Target, a probable inosine/xanthosine triphosphatase: MRVAVGSGNPVKCDATERALDDADVSSVPVPSGVSEQPTGIAETRTGAENRAVAALESGDYDFGVGIEGGVASFEGSADLFLVMWAAVTDGEATGFGAGPSLRLPGRIADRIREGEELGPVMDDVLGTENVAKKQGAAGAFTGGRMSRTDALESAVTAAFAPFSSGLY

Starting design, a 78-residue minibinder: MTEEERFREAALLFARLLAEGKVKVYEEFLRWYIEQEGAAVKFSFDQFIDEPQDQELAELFNKAKKIAKERARREARQ

Modelled complex:
Amino acid sequence: MRVAVGSGNPVKCDATERALDDADVSSVPVPSGVSEQPTGIAETRTGAENRAVAALESGDYDFGVGIEGGVASFEGSADLFLVMWAAVTDGEATGFGAGPSLRLPGRIADRIREGEELGPVMDDVLGTENVAKKQGAAGAFTGGRMSRTDALESAVTAAFAPFSSGLY
Amino acid sequence: MTEEERFREAALLFARLLAEGKVKVYEEFLRWYIEQEGAAVKFSFDQFIDEPQDQELAELFNKAKKIAKERARREARQ
């Protein structure tokens, strides 16, 4: 099946290839239509959906896939989390799935709440510690137990469920 | 060298190795590449920052994957 991933990021394409057996994946950079750093589940999911739709419409594909990361709070909690969402669409139906949520260290969360973006904050903090430059945030926070690709793969797998199970 | 230039350099090497069938997964390639080149390569947190709007790199990756698939198909024929 021909699958357009609405991203120029090779890790998002690799995650999709791992999640979707027999997929012929193409990278299709598209805008998300939301903030560069989505805040909250709704905005993150909307970014994923917008990418999936735009990717599908860019050419002759069976599916469009969108993957978006964001930051979100747990209701009533002082904690801030990295969240990630995927959308898969064939133009008739759309599936959504979330990957793991990763609690951000307080010093990182504080800077994000003050208006800084996660990427620059991570680069600053991890640049002084050096370890996470090799692993991305998912690897850094989990001591290498979960790769960035693993986390995103789980989101795409969940988003594809309506197309794979017949239960939908 | 800027962070963008370093990212582009790594992406170009990955695409070449992918087309040659020497590597399959970008994240594993990138971990190896950083170990060889020393840790100057910036990692964006790809869920939030690094959505390159670089159509040329996207076309390169797509072409490299196509070449790798064609190679695998030829090798599978009797």

The site comprised the target's S7–N9 loop and following helix, its A23–S27 strand and adjoining loop, and surfaces around D123, K133 and R148. All structures and binding outcomes described here were computed, not measured.

## Variant 1

The starting design received R to M at position 31 and E to H at position 35, in helix 2. Both original residues lay against target K134. Predicted affinity fell, and the start remained the running best. No reliable pose emerged, though losing a carboxylate near the target lysine may have contributed.

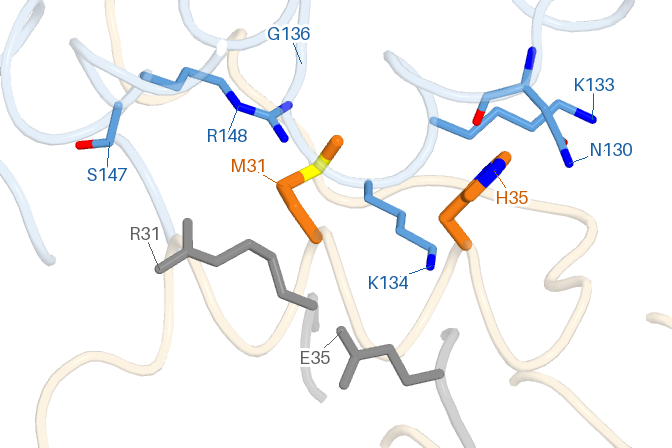
R to M at position 31 and E to H at position 35, overlaid on the earlier pose, with old side chains gray, new ones orange and target residues, including K133 and K134, blue. Throughout, dashed lines are the polar contacts of just the one model drawn; the text goes by what most predictions agree on, which may be fewer bonds.

## Variant 2

The swaps were F to A at position 48 in helix 3 and K to N at position 65 in helix 4. The phenylalanine had touched target L82, and the lysine had formed a salt bridge with target E17. The pair appeared unfavorable to modelled binding and was dropped. Placement was uncertain, but alanine offers less nonpolar surface and neutral asparagine cannot form a salt bridge.

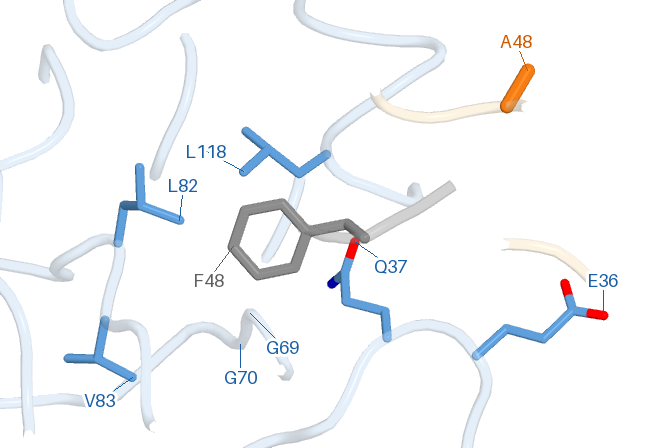
F to A at position 48, overlaid on the earlier pose near target L82.

## Variant 3

This variant combined R to K at position 31, D to N at position 46 and N to R at position 62. Binder R31 had touched target K134, D46 in helix 3 had grazed target N9, and N62 in helix 4 had hydrogen-bonded to the target's S27 backbone. So edited, the binder was predicted to bind far less strongly. Its contacts were unresolved, although arginine may have been too long to fit against the target strand.

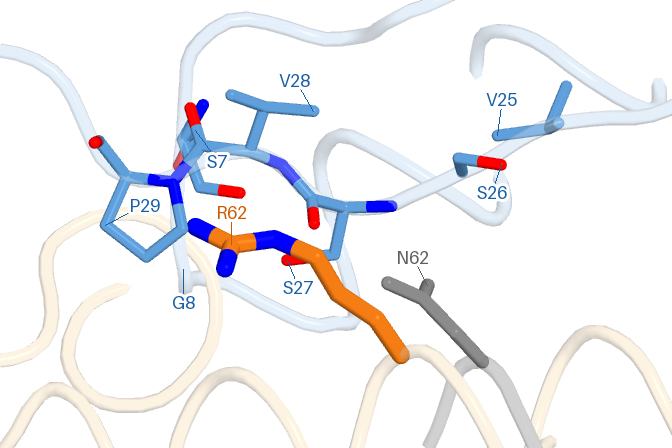
N to R at position 62, overlaid on the earlier pose near target S26 and S27.

## Variant 4

E to D at position 35 accompanied K to R at position 65. The glutamate had rested on target K134, and the lysine had paired with target E17. With both included, the binder was expected to outbind the running best, and it took that place.

Binder D35 formed a salt bridge with target K133, while R65 kept the bridge to target E17 and also reached target C13. Retaining the charges while altering their reach may have improved the fit. The pose also shifted, loosening binder F45 from target A137 and breaking binder D50's backbone hydrogen bond to target N9, so the cause could not be localized.

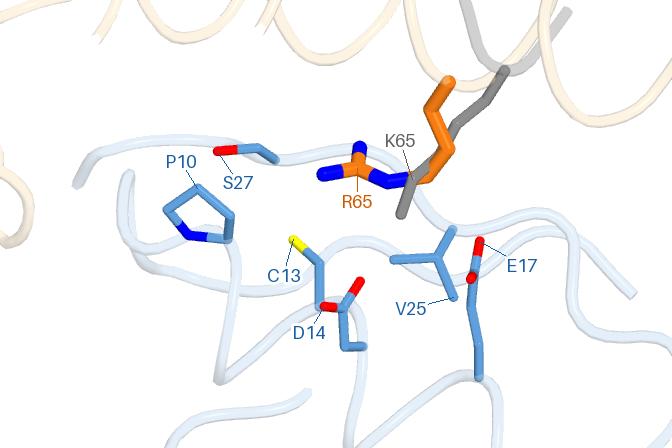
K to R at position 65, near target C13 and E17.

## Variant 5

The swaps were Y to S at position 26, D to K at position 35 and I to T at position 49. Binder Y26 in helix 2 had covered target P10 and V11, D35 had paired with target K133, and I49 in helix 3 had lain against target N9 and P10. Introducing them greatly weakened predicted binding. No dependable pose was obtained; reduced nonpolar cover of target P10 and repulsion from target K133 were both plausible causes.

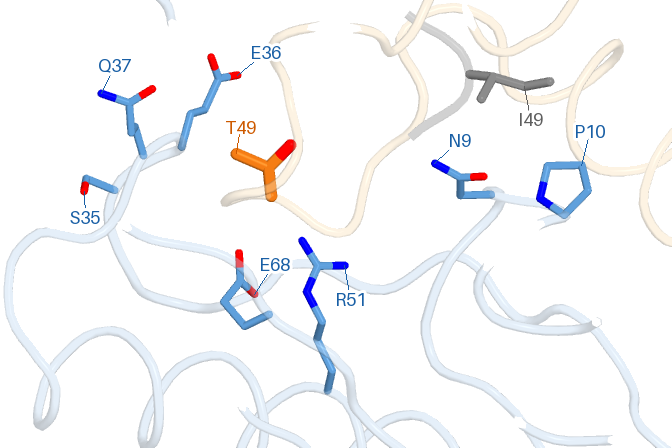
I to T at position 49, overlaid on the earlier pose near target N9 and P10.

## Variant 6

This variant carried E to A at position 27, F to V at position 43 and D to F at position 50. Binder E27 in helix 2 had touched target Q135. In helix 3, F43 had nestled against target G119, M122, D123 and G136, and D50 had formed a salt bridge with target K12. The prediction classed it as strongly affinity-reducing. Its geometry was unclear, but removing acids beside a basic surface or shrinking the aromatic side chain could each have been costly.

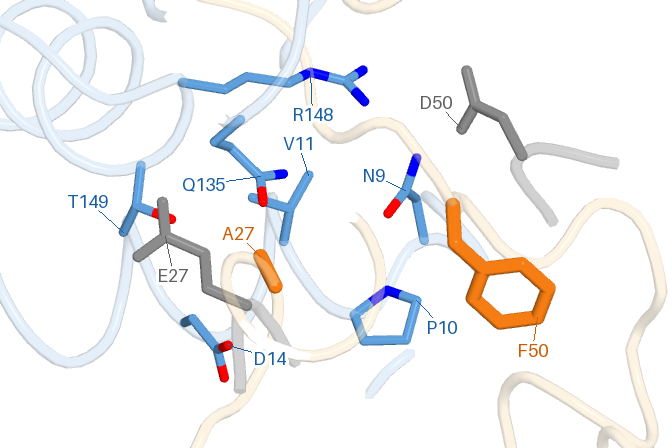
E to A at position 27 and D to F at position 50, overlaid on the earlier pose near target N9, Q135 and R148.

## Variant 7

The swaps were F to M at position 14, Y to L at position 26 and P to M at position 52. Binder F14 in helix 1 and Y26 had both contacted target P10, while loop residue P52 had skimmed target P29 and V30. Computed affinity was severely compromised, with no trustworthy pose. Aromatic rings stack well on proline, which aliphatic replacements may have failed to reproduce.

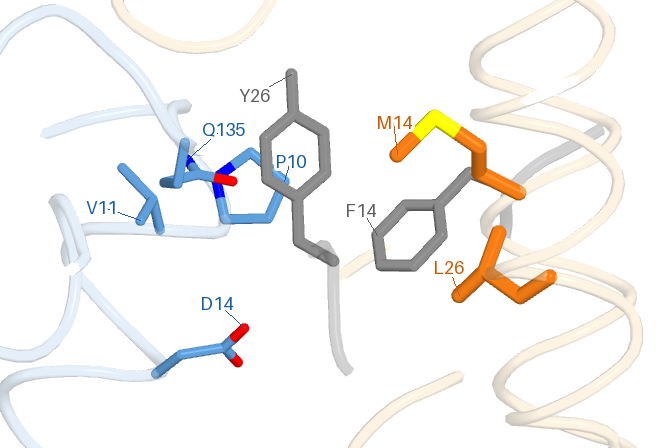
Y to L at position 26 and F to M at position 14, overlaid on the earlier pose near target P10 and V11.

## Variant 8

A to H at position 39 came with Q to W at position 55 and A to T at position 58. Binder A39 in helix 3 had touched target G127. In helix 4, Q55 had brushed target P29, and A58 had sat against target S27 and P29. The set appeared highly unfavorable to predicted binding. New contacts could not be assigned, but every swap added bulk, suggesting crowding.

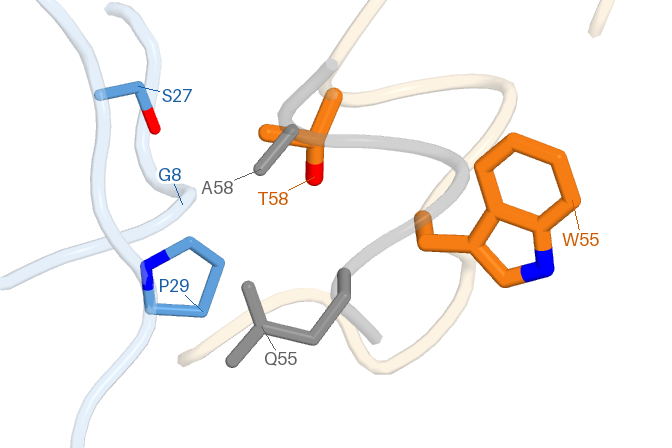
A to T at position 58 and Q to W at position 55, near target S27 and P29.

## Variant 9

The running best, still variant 4, received F to H at position 14, S to R at position 44 and I to L at position 49. Binder F14 had touched target P10, S44 in helix 3 had hydrogen-bonded to target D123, and I49 had contacted target N9 and P10. The edited binder was predicted to bind far more strongly and became the running best.

Binder H14 kept a ring on target P10, R44 formed a salt bridge with target D123, and L49 added a backbone-to-backbone hydrogen bond with target N9. Elsewhere, binder D46, P52 and F61 gained contacts with target N9, P31 and S27, respectively. The new charge pair and leucine's better suitability for a helix may both have helped, but no swap was tested alone.

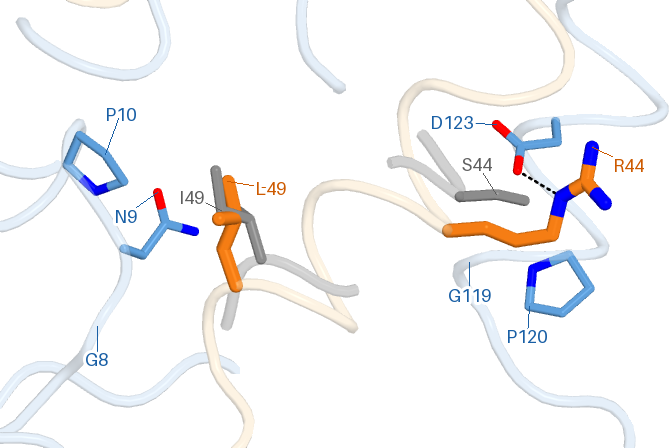
I to L at position 49 and S to R at position 44, near target N9, P10 and D123.

## Variant 10

Helix 3 received K to A at position 42, F to L at position 43 and L to A at position 49. Binder K42 had contacted target D123 and Q135, F43 the patch around target M122 and L126, and L49 target N9 and P10. With these included, the binder was expected to fall far short of the running best. It could not be placed reliably; thinner hydrophobic packing at positions 43 and 49 was a possible cause.

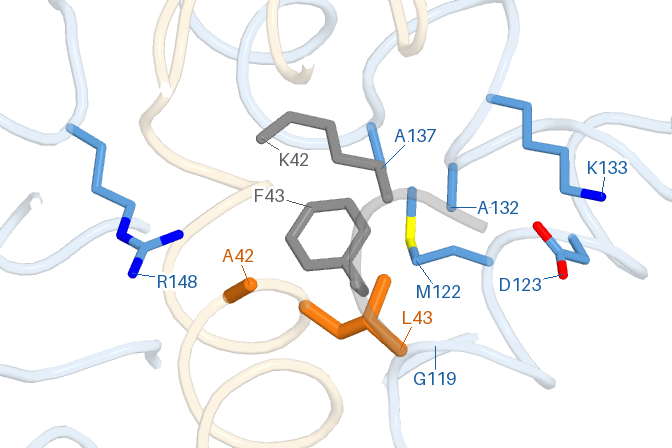
F to L at position 43 and K to A at position 42, near target M122 and D123.

## Variant 11

Y to D at position 26 accompanied D to W at position 46. The tyrosine had covered target P10 and V11, and the aspartate had hydrogen-bonded to target N9 and paired with target R148. Modelled binding weakened sharply on their introduction. Although the pose was uncertain, the swaps probably put charge against a nonpolar patch and bulk into a polar one.

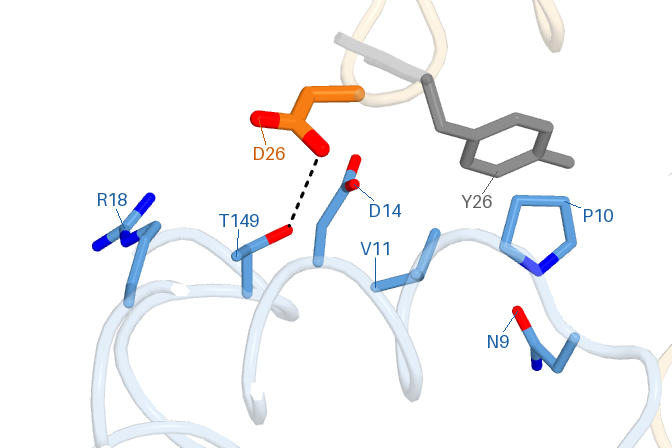
Y to D at position 26, near target P10, V11 and D14.

## Variant 12

The swaps were Y to I at position 26 and E to D at position 27. Binder Y26 had rested on target P10 and V11, and E27 had hydrogen-bonded to target T149. The computed classification was strongly affinity-reducing, with no settled pose. Isoleucine may have been a poor substitute for a flat ring, and aspartate may have lacked reach.

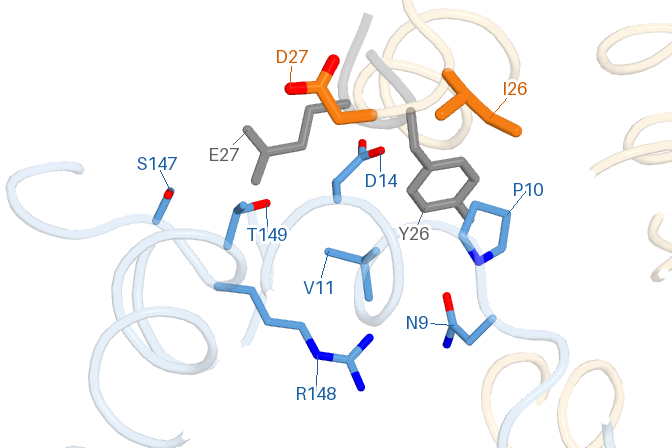
Y to I at position 26 and E to D at position 27, overlaid on the earlier pose near target P10, V11 and T149.

## Variant 13

This variant combined E to R at position 27, A to R at position 39 and V to L at position 41. The original residues had, respectively, hydrogen-bonded to target T149, touched target K133 and grazed target D123. Predicted affinity was heavily compromised. Contacts remained undetermined, but the arginines may have been repelled by target R148 and K133.

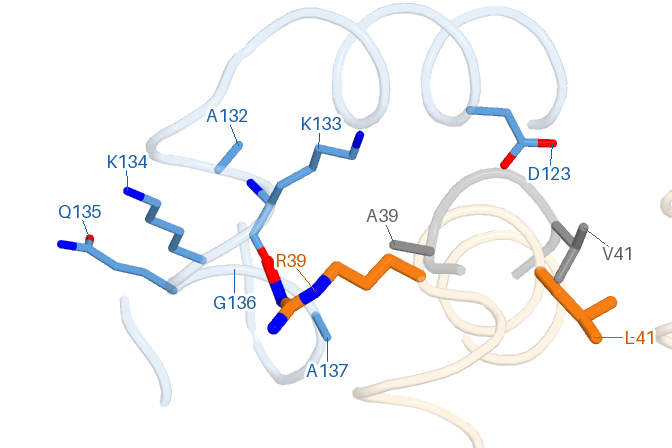
A to R at position 39 and V to L at position 41, near target D123 and K133.

## Variant 14

The swaps were Y to F at position 26, K to L at position 42 and L to M at position 49. Binder Y26 had contacted target P10, V11 and D14, K42 target D123 and Q135, and L49 target N9 and P10. Together they seemed inconsequential for predicted binding, and variant 9 stayed the running best.

Binder F26 and M49 reproduced their predecessors' contacts, while L42 kept the backbone hydrogen bond to target D123 but lost target Q135. This suggested that the tyrosine hydroxyl was dispensable and that position 49 accepted another long nonpolar side chain.

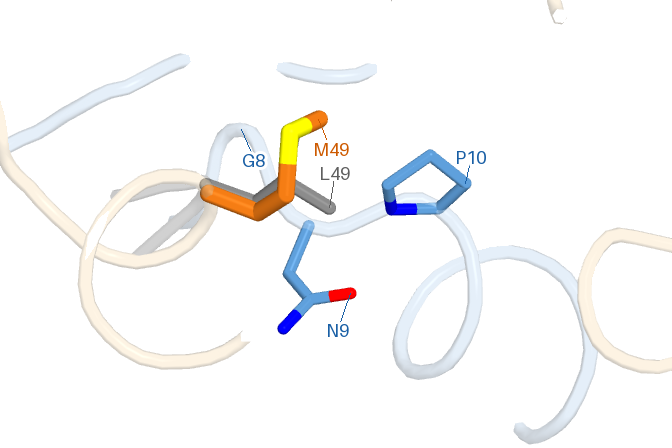
L to M at position 49, near target G8, N9 and P10.

## Variant 15

H to S at position 14 came with D to G at position 46 and A to I at position 58. Binder H14 had lain on target P10, D46 had engaged target N9 and R148, and A58 had abutted target P29. Thus edited, the binder was expected to bind much less strongly. No credible pose resulted. Loss of the ring, a helix loosened by glycine and crowding by isoleucine were all candidate causes.

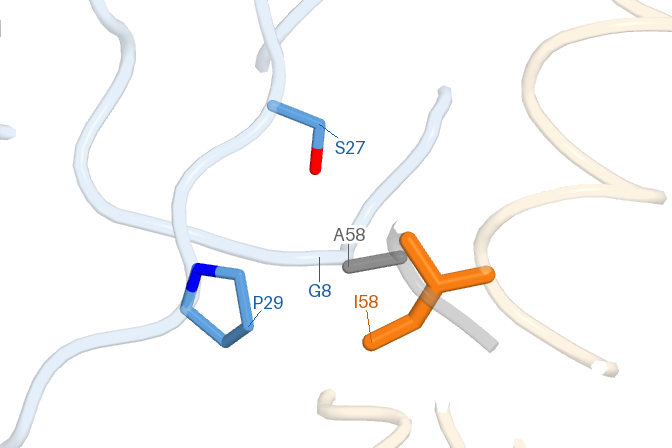
A to I at position 58, near target S27 and P29.

## Variant 16

The swaps were I to A at position 34, D to E at position 35 and K to A at position 42. In helix 2, binder I34 had only brushed target K133, and D35 no longer had a steady partner. Binder K42 had touched target Q135 and made a backbone hydrogen bond to target D123. With all three included, the binder was predicted to outbind the running best, and the swaps were kept.

Binder A34 skimmed target A132 and Q135, while E35 and A42 made no persistent contact, so the swapped residues' contacts did not explain the gain. Elsewhere, binder E27 gained hydrogen bonds to target S147 and the R148 backbone, and binder D46 gained a backbone hydrogen bond to target N9. Binder F43 and D50 lost hydrogen bonds to target D123 and S7, respectively. Smaller side chains may have let the helices settle differently.

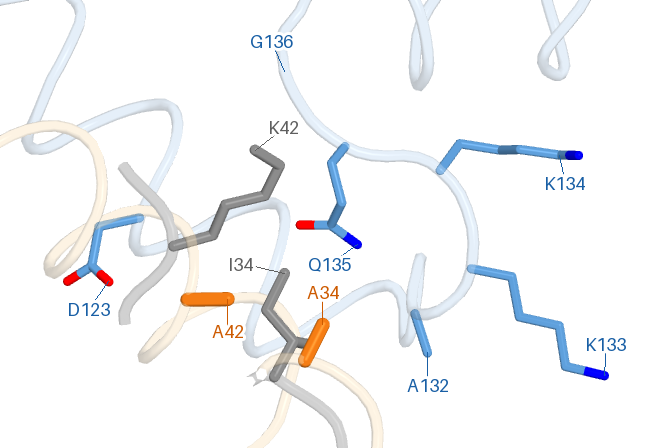
K to A at position 42 and I to A at position 34, near target D123, A132 and Q135.

## Overall result and target preferences

Variant 16 was the best design overall, with a confidently modelled interface and far better predicted binding than the start. It carried H14, A34, A42, R44, L49 and R65, with position 35 back at glutamate.

Final sequence: MTEEERFREAALLHARLLAEGKVKVYEEFLRWYAEQEGAAVAFRFDQFLDEPQDQELAELFNKARKIAKERARREARQ

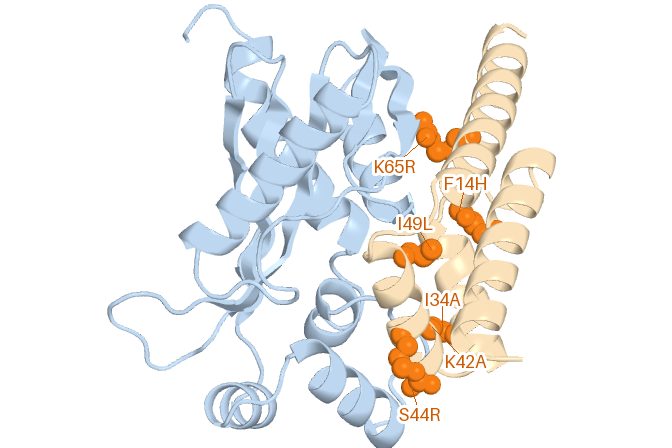
The final complex, with the target pale blue, the binder pale orange and side chains that differ from the start as orange spheres.

The predictions favored enclosing target P10 and its neighbors with rings at binder positions 14 (H or F), 26 (Y or F) and 61 (F, never varied), plus leucine or methionine at 49. Around target M122 and D123, they favored phenylalanine at binder position 43 and arginine at 44. Acids at binder positions 27, 46 and 50 suited the polar, basic surface of target N9, K12 and S147–T149. Along the target strand and adjoining loop, the preferred binder had a small residue at 58, asparagine at 62 and arginine at 65, while positions 34 and 42 needed no more than alanine.

Because swaps were always grouped, these preferences remained inferences. The predictions argued against nonaromatic residues at binder positions 14, 26 and 43, short side chains at 49, loss of the acids at 27, 46 and 50, added positive charge near target K133 or R148, and extra bulk at binder positions 39, 58 and 62.